# Reading a nanobody interface on an L-amino acid ligase C-terminal domain

The target was an L-amino acid ligase C-terminal domain-containing protein from Pseudomonadota: MSITLEELILRHALNEPVALSASREGAGVMMIPIPRRGIYRGVRNLGSALEVPGITGIRITAQAGQIIAPPPDGASYLGFIFSLCANPAEAEMALRLAHTRLLFDIQPEYKVQESISEH

The starting binder was this nanobody: QVQLQESGGGLVQAGESLRLSCAASGGTFTDYNMGWFRQAPGKEREFVASIYSDGIPAYAMDFVKGRFTISRDNSKNTLYLQMNSLKPEDTAVYYCAAIPANEVFKSPKDWTYWGQGTQVTVSS

Predicted structure:
Amino acid sequence: MSITLEELILRHALNEPVALSASREGAGVMMIPIPRRGIYRGVRNLGSALEVPGITGIRITAQAGQIIAPPPDGASYLGFIFSLCANPAEAEMALRLAHTRLLFDIQPEYKVQESISEH
Amino acid sequence: QVQLQESGGGLVQAGESLRLSCAASGGTFTDYNMGWFRQAPGKEREFVASIYSDGIPAYAMDFVKGRFTISRDNSKNTLYLQMNSLKPEDTAVYYCAAIPANEVFKSPKDWTYWGQGTQVTVSS
Repeated sequence: MSITLEELILRHALNEPVALSASREGAGVMMIPIPRRGIYRGVRNLGSALEVPGITGIRITAQAGQIIAPPPDGASYLGFIFSLCANPAEAEMALRLAHTRLLFDIQPEYKVQESISEH
Repeated sequence: QVQLQESGGGLVQAGESLRLSCAASGGTFTDYNMGWFRQAPGKEREFVASIYSDGIPAYAMDFVKGRFTISRDNSKNTLYLQMNSLKPEDTAVYYCAAIPANEVFKSPKDWTYWGQGTQVTVSS
């Protein structure tokens, strides 16, 4: 009983980052949404997020230096958060709590405009 | 392909210390987060602690916090586990494992490379 990639892609396209197992067991995954446009530099507090009861793992897929944008200009995501709990409601709560603990370092693209060669 | 080899296990008395080592070869050590797992007789393999590729500890289970310290020496391609105040319930085979540096998982099934394990036995 696994959450399909097809379902995850469809949910992401609808700005719904969480998918839950149809089984009695509460398995869940979040495709981490991009909160704003910029240059991805990294993430902090992975340990704090992993301490949330029910979180089984985190995979960051964004790479440092990558230019990221939320839909519609981009279809990318920052990574995945995985959970396994007693039921689907707890699995979703765990994913959303862990997500709130992550701190993404995203640099604005226009920092270079202080160059004397630009107006 | 990464190859992992644990060492430093043995028989000790309760309250004593051991230091486990895990030598890595066959790849780029800094491409990986590293972790320790353990498996007691008749039990499932369980997560103990993990450390990021840059040497910052990532997560450790509550049952070992304050007693076990994970570290790595990237110049020697070696992962360590310092185990202090050992208890009989720490008796297990200890496994070194590696996972791509962009991942942190608690479940053994998500880890890519494994050592063969080293036995730690703590007598009372």

Numbering runs sequentially along each chain, not by an antibody scheme. All structures and effects on binding here were computed, not measured.

The site combined a target helix carrying Leu46, Gly47, Leu50 and Glu51 with a strand running from Thr56 to Ile60, plus nearby Ile55 and Phe82. Binder residues 102–106, in CDR3, lay along the strand. Tyr52 and Tyr59 in CDR2 rested on the helix, and framework Lys65 formed a salt bridge with target Glu51.

Every substitution below was in the binder, and each variant was compared with its parent, the best design up to that point.

## 1. Lysine 106 to arginine

In a word, the prediction for lysine 106 to arginine was "worse". This CDR3 lysine had packed against target Leu50 and hydrogen-bonded to the backbones of Leu50, Ile55 and Thr56. The variant could not be placed reliably. Arginine keeps the charge, so its broader tip may have fitted poorly.

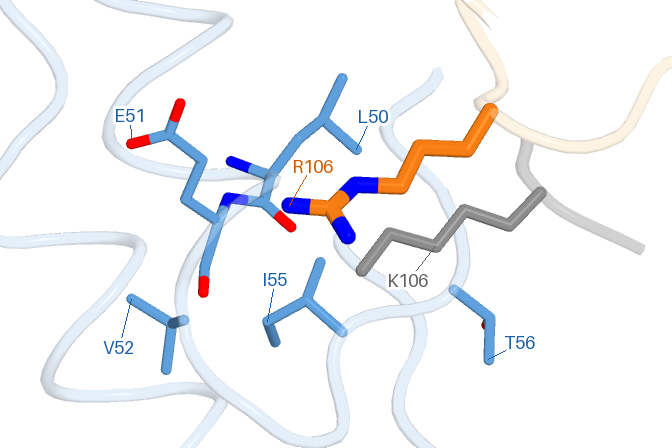
Lysine 106 to arginine near target Leu50, Ile55 and Thr56, with the old side chain gray, the new one orange and target residues blue. These views use one predicted model apiece and draw its polar contacts as dashes; the text goes by what most predictions agree on, which may be fewer bonds.

## 2. Phenylalanine 105 to tyrosine

Phenylalanine 105 to tyrosine seemed, in the model, to bind less strongly than the parent. The original ring lay on target Gly57, Arg59 and Phe82. An extra hydroxyl may have been awkward in this parent, but no dependable pose emerged to show why.

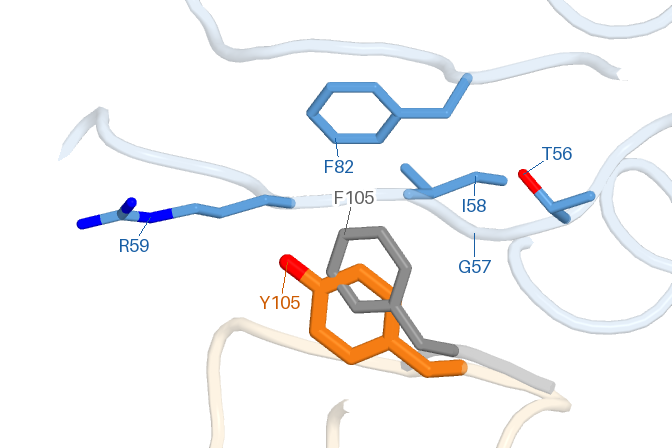
Phenylalanine 105 to tyrosine beside target Gly57, Arg59 and Phe82.

## 3. Tyrosine 52 to phenylalanine, tyrosine 59 to glycine, asparagine 102 to tyrosine

For these three substitutions, predicted binding worsened. Tyr52 had rested on target Leu46, Tyr59 on Leu50 and Glu51, and Asn102 had hydrogen-bonded to the Ile60 backbone. With helix and strand contacts altered together and the resulting pose uncertain, no single culprit stood out.

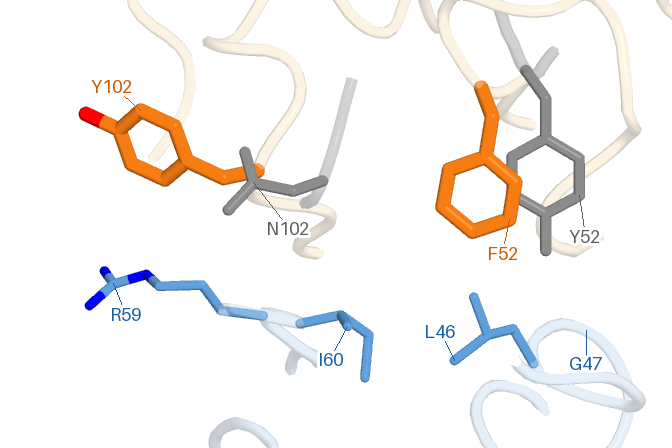
Asparagine 102 to tyrosine and tyrosine 52 to phenylalanine, with target Leu46 and Ile60.

## 4. Tyrosine 52 to phenylalanine, glutamate 103 to tryptophan, valine 104 to tyrosine, phenylalanine 105 to tyrosine

Together these made the binder less sticky in the model. Glu103 had formed a salt bridge with target Arg59, while Val104 packed on Leu50 and paired with the Ile58 backbone. No convincing complex emerged. Three consecutive aromatics may have crowded the strand, although the Tyr105 substitution had already fared worse alone.

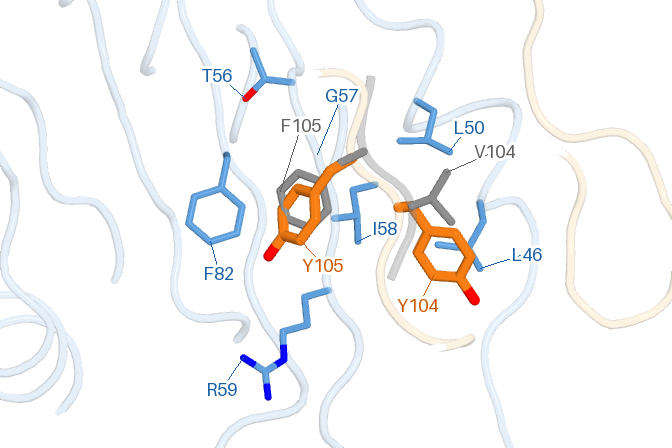
Valine 104 and phenylalanine 105, each changed to tyrosine, near target Leu50, Ile58 and Phe82.

## 5. Asparagine 102 to glycine

With asparagine 102 to glycine, predicted affinity was lower. Asn102 had made two hydrogen bonds to the target Ile60 backbone, one from its own main chain. Glycine has no side chain to contribute and adds flexibility, which might explain the unsettled pose.

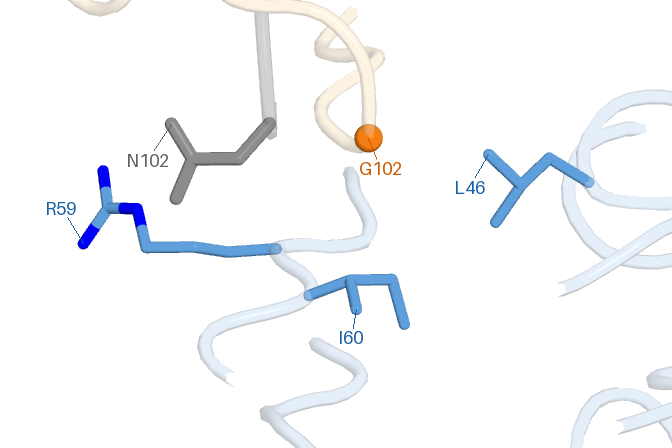
Asparagine 102 to glycine near target Arg59 and Ile60.

## 6. Tyrosine 59 to phenylalanine, valine 104 to threonine, phenylalanine 105 to histidine

The summary for this trio was a large predicted setback. Tyr59 and Val104 had both packed on target Leu50, and Phe105 on Phe82. Threonine and histidine are more polar than the residues they replaced, so poorer hydrophobic packing was plausible, though the new contacts were unresolved.

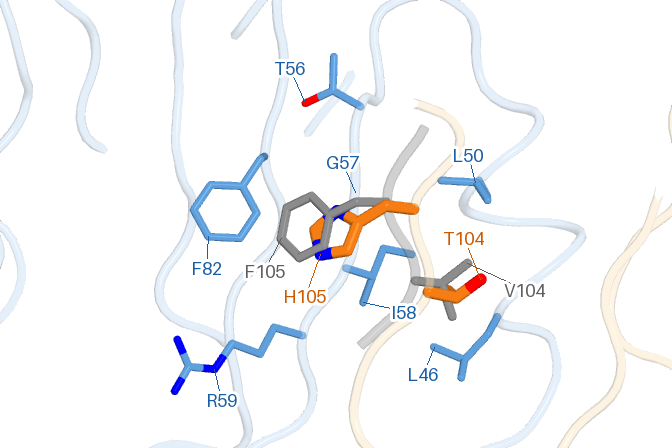
Phenylalanine 105 to histidine and valine 104 to threonine, with target Leu50, Gly57 and Phe82.

## 7. Alanine 101 to serine

One word covered the prediction for alanine 101 to serine: neutral. Neither residue made steady target contact at this CDR3 position, so the hydroxyl apparently had little to gain or disturb. The parent was kept.

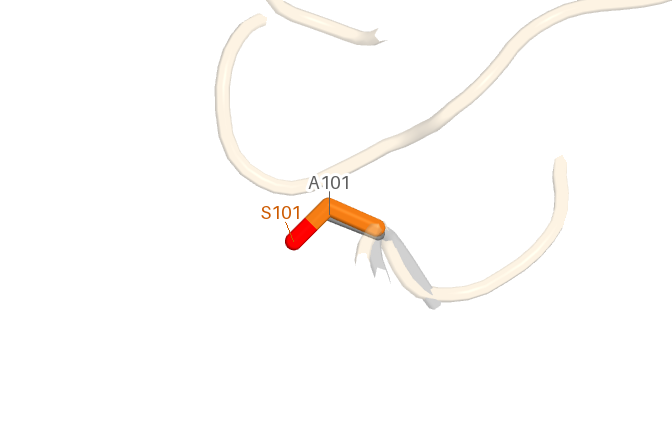
Alanine 101 to serine, with no target residue close enough to draw.

## 8. Phenylalanine 105 to glutamate

Phenylalanine 105 to glutamate appeared to bind more weakly in the model. A carboxylate might in principle pair with target Arg59, but it could not reproduce the ring's packing on Gly57 and Phe82. No trustworthy pose was found.

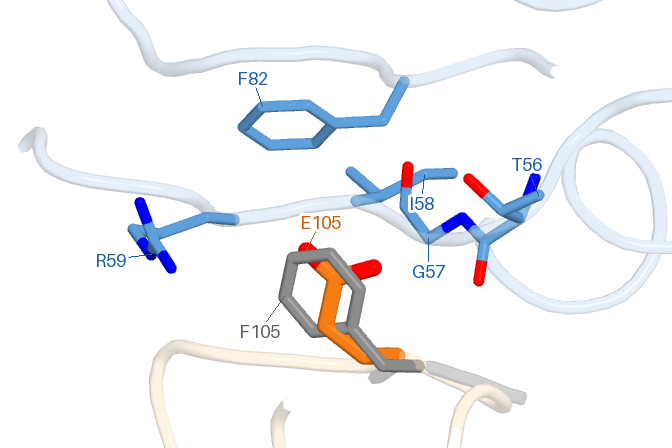
Phenylalanine 105 to glutamate, overlaid on the parent's pose near target Gly57, Arg59 and Phe82.

## 9. Tyrosine 59 to glutamine

As for tyrosine 59 to glutamine, computed binding declined. The tyrosine had covered target Leu50 and Glu51. Flexible, polar glutamine probably offered the helix a poorer packing surface, though its placement remained uncertain.

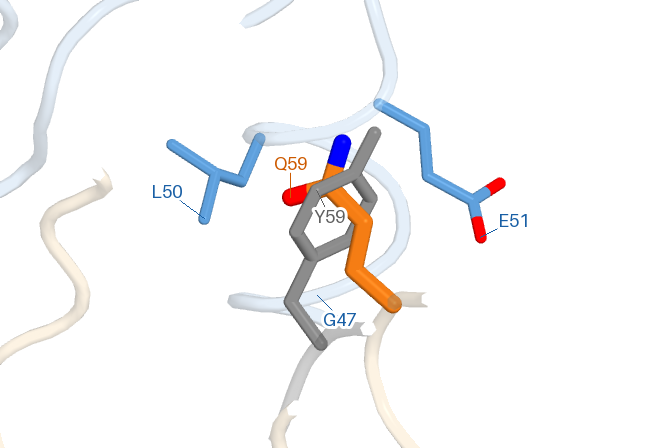
Tyrosine 59 to glutamine beside target Gly47, Leu50 and Glu51.

## 10. Tyrosine 52 to arginine, tyrosine 59 to arginine, lysine 106 to glutamate

These substitutions left the binder far less sticky by prediction. Two rings that had rested on the helix became charged, and position 106 reversed its charge. Backbone carbonyls welcome lysine's hydrogen-bond donors but not a carboxylate. That may have contributed, but the model found no firm arrangement.

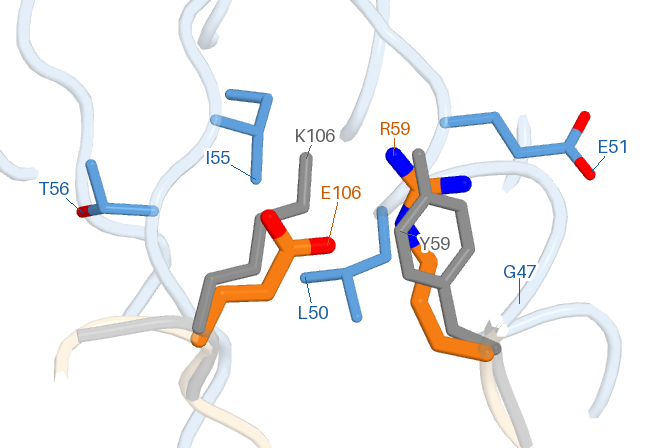
Lysine 106 to glutamate and tyrosine 59 to arginine, overlaid on the parent's pose near target Leu50, Glu51 and Ile55.

## 11. Tyrosine 59 to phenylalanine, asparagine 102 to glycine, phenylalanine 105 to tryptophan

Expected affinity for this combination was below the parent's, and its pose was unreliable. The original residues had contacted the target's helix, Ile60 and Phe82, respectively. Gly102 had already fared worse alone, so the result said little about tryptophan's larger ring.

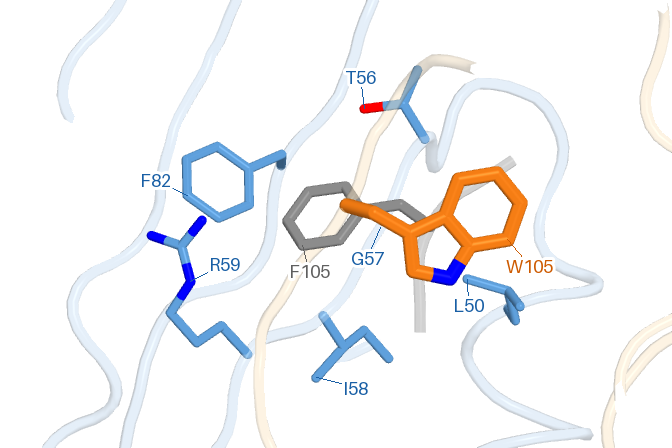
Phenylalanine 105 to tryptophan, overlaid on the parent's pose near target Gly57, Arg59 and Phe82.

## 12. Alanine 58 to glycine, tyrosine 59 to glutamate, phenylalanine 105 to isoleucine

Overall, these three were a major predicted setback. Ala58 had only grazed target Gly47, but the other substitutions removed two packing rings. Glu59 might also have repelled target Glu51, though no credible pose was available to check.

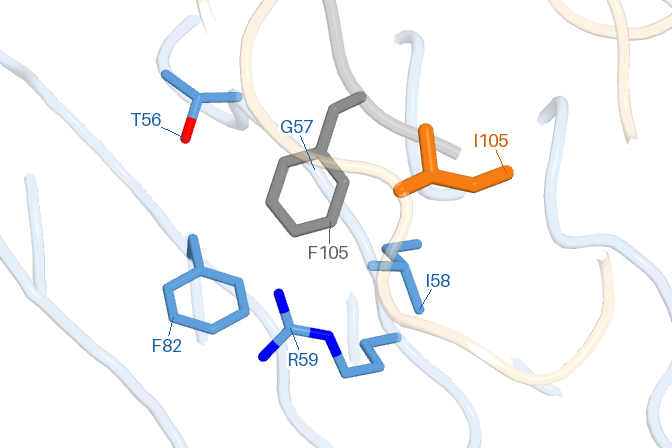
Phenylalanine 105 to isoleucine, overlaid on the parent's pose near target Gly57 and Phe82.

## 13. Threonine 112 to asparagine

I'd call the prediction for threonine 112 to asparagine neutral. Neither CDR3 residue held a steady target contact. Elsewhere, binder Tyr52 gained a hydrogen bond to the target Gly47 backbone, without evident benefit. The substitution was not retained.

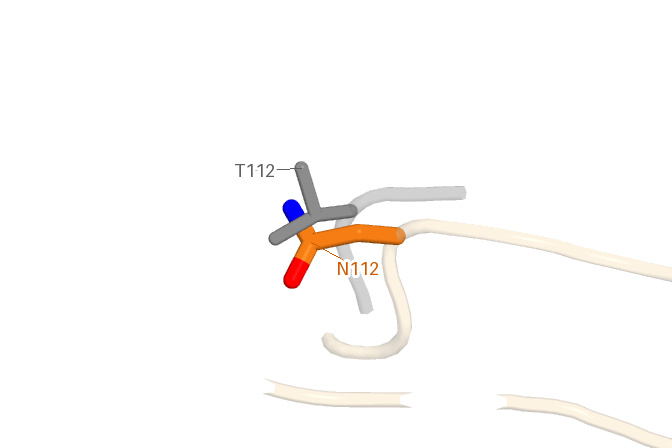
Threonine 112 to asparagine, with no target residue within drawing range.

## 14. Valine 104 to phenylalanine, phenylalanine 105 to glutamate, lysine 106 to tyrosine

This variant seemed to bind far less strongly in the model, which could not settle on a complex. The original trio had packed on target Leu50 and Phe82 and hydrogen-bonded to the Ile58 and Thr56 backbones. Main-chain bonds can survive substitution, but presumably only when the new side chains fit.

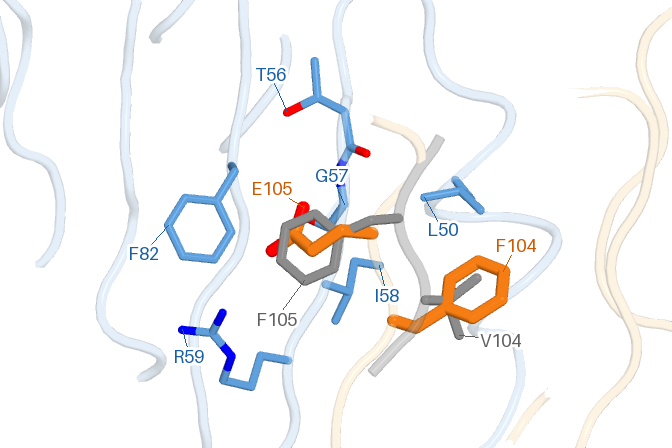
Phenylalanine 105 to glutamate and valine 104 to phenylalanine, overlaid on the parent's pose near target Leu50, Ile58 and Phe82.

## 15. Phenylalanine 105 to methionine

In the case of phenylalanine 105 to methionine, predicted binding weakened. Methionine is hydrophobic but lacks a flat face to lay over target Gly57 and against Phe82. The pose was doubtful, yet the result suggested that hydrophobicity alone was insufficient.

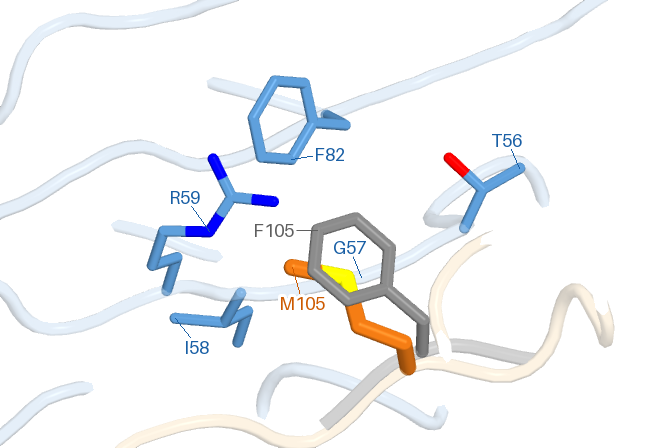
Phenylalanine 105 to methionine near target Gly57, Arg59 and Phe82.

## 16. Isoleucine 56 to glutamate, alanine 58 to serine, aspartate 110 to phenylalanine

These substitutions made the binder far stickier in the model, and the variant became the parent. In CDR2, position 56 had no steady contact before or after, and position 58 lost its faint touch on target Gly47. In CDR3, Phe110 brushed target Arg59, whereas Asp110 had made no lasting contact. These contacts did not explain so large a gain, and no substitution was tested alone.

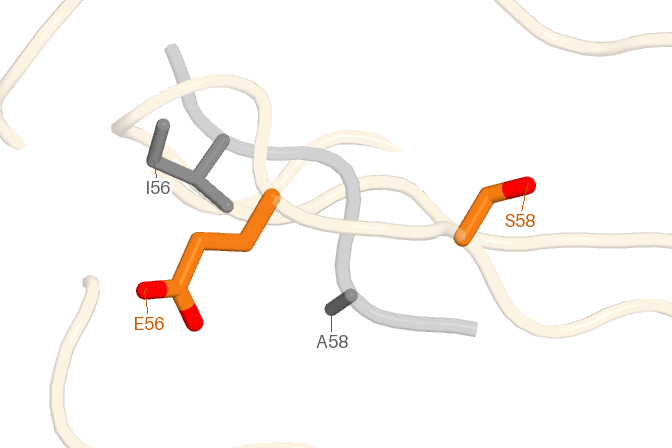
Isoleucine 56 to glutamate and alanine 58 to serine, with no target residue near enough to draw.

## 17. Serine 107 to asparagine

With serine 107 to asparagine, predicted affinity was higher, and the substitution was carried forward. Both side chains only skimmed target Thr56 from CDR3. The amide offers more hydrogen-bonding options, but no new contact accounted for the gain.

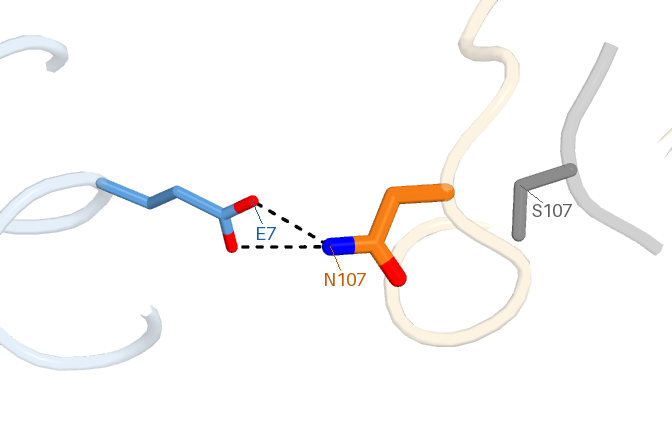
Serine 107 to asparagine, with target Glu7.

## 18. Tyrosine 52 to alanine, alanine 101 to serine, phenylalanine 105 to tyrosine, lysine 109 to arginine

The summary for these four was a predicted improvement, and all were kept. Tyr52 had by then packed on target Leu46 and Gly47 and hydrogen-bonded to their backbones, whereas Ala52 made no steady contact. Ser101 newly grazed Leu46, and position 109 still lacked a stable partner. Tyr105 retained the packing on Gly57 and Phe82 but lost that on Ile58 and Arg59. Binder Glu103 also lost its salt bridge with Arg59.

These mostly lost contacts did not explain the gain. Tyr105 had fared worse alone in the starting design, so its effect either depended on context or was outweighed here.

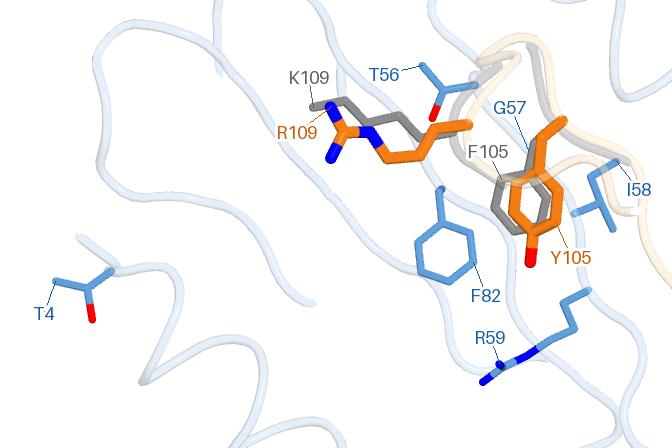
Phenylalanine 105 to tyrosine and lysine 109 to arginine, with target Thr4, Gly57, Arg59 and Phe82.

## The final design

Variant 18 was the best overall, with a confidently modelled interface and far better predicted binding than the start: QVQLQESGGGLVQAGESLRLSCAASGGTFTDYNMGWFRQAPGKEREFVASIASDGEPSYAMDFVKGRFTISRDNSKNTLYLQMNSLKPEDTAVYYCAAIPSNEVYKNPRFWTYWGQGTQVTVSS

It carried Ala52, Glu56, Ser58, Ser101, Tyr105, Asn107, Arg109 and Phe110. In this complex, Glu56 hydrogen-bonded to the backbones of target Asn45, Leu46 and Ser48, and Ser58 to that of Gly47. Neither had done so when introduced. Shrinking residue 52 may have let them approach the helix.

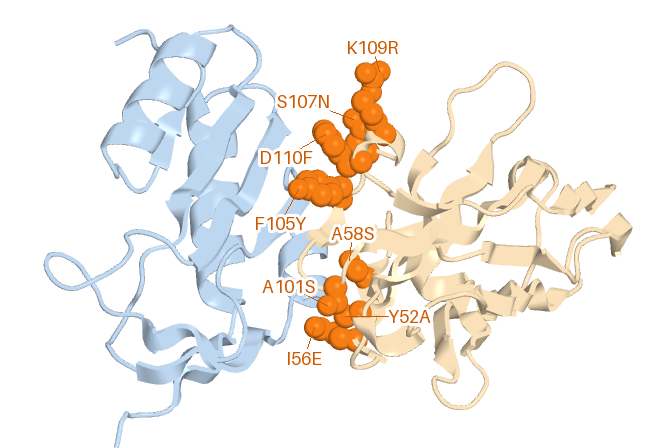
The final complex, with the target pale blue, the binder pale orange and side chains differing from the start as orange spheres.

## What this target wants

The predictions favored a CDR3 that paired backbone to backbone with target Thr56, Ile58 and Ile60. Along it, they favored asparagine at 102, a compact hydrophobic valine at 104 against Leu50, and lysine at 106 reaching the Leu50 and Ile55 backbones. Position 105 suited an aromatic ring over Gly57 and Phe82: phenylalanine initially, with tyrosine accommodated in the final combination.

At the helix, the favored design kept Tyr59 and the Lys65 salt bridge to target Glu51, and offered hydrogen-bonding side chains at 56 and 58. Neither the ring at 52 nor the Glu103 salt bridge was indispensable in that setting.

The predictions argued against glycine at 102, arginine at 106, glutamate or methionine at 105, and glutamine at 59. Rebuilding several residues of the 102–106 stretch at once was also disfavored, while the gains came from variants that mostly changed its surroundings.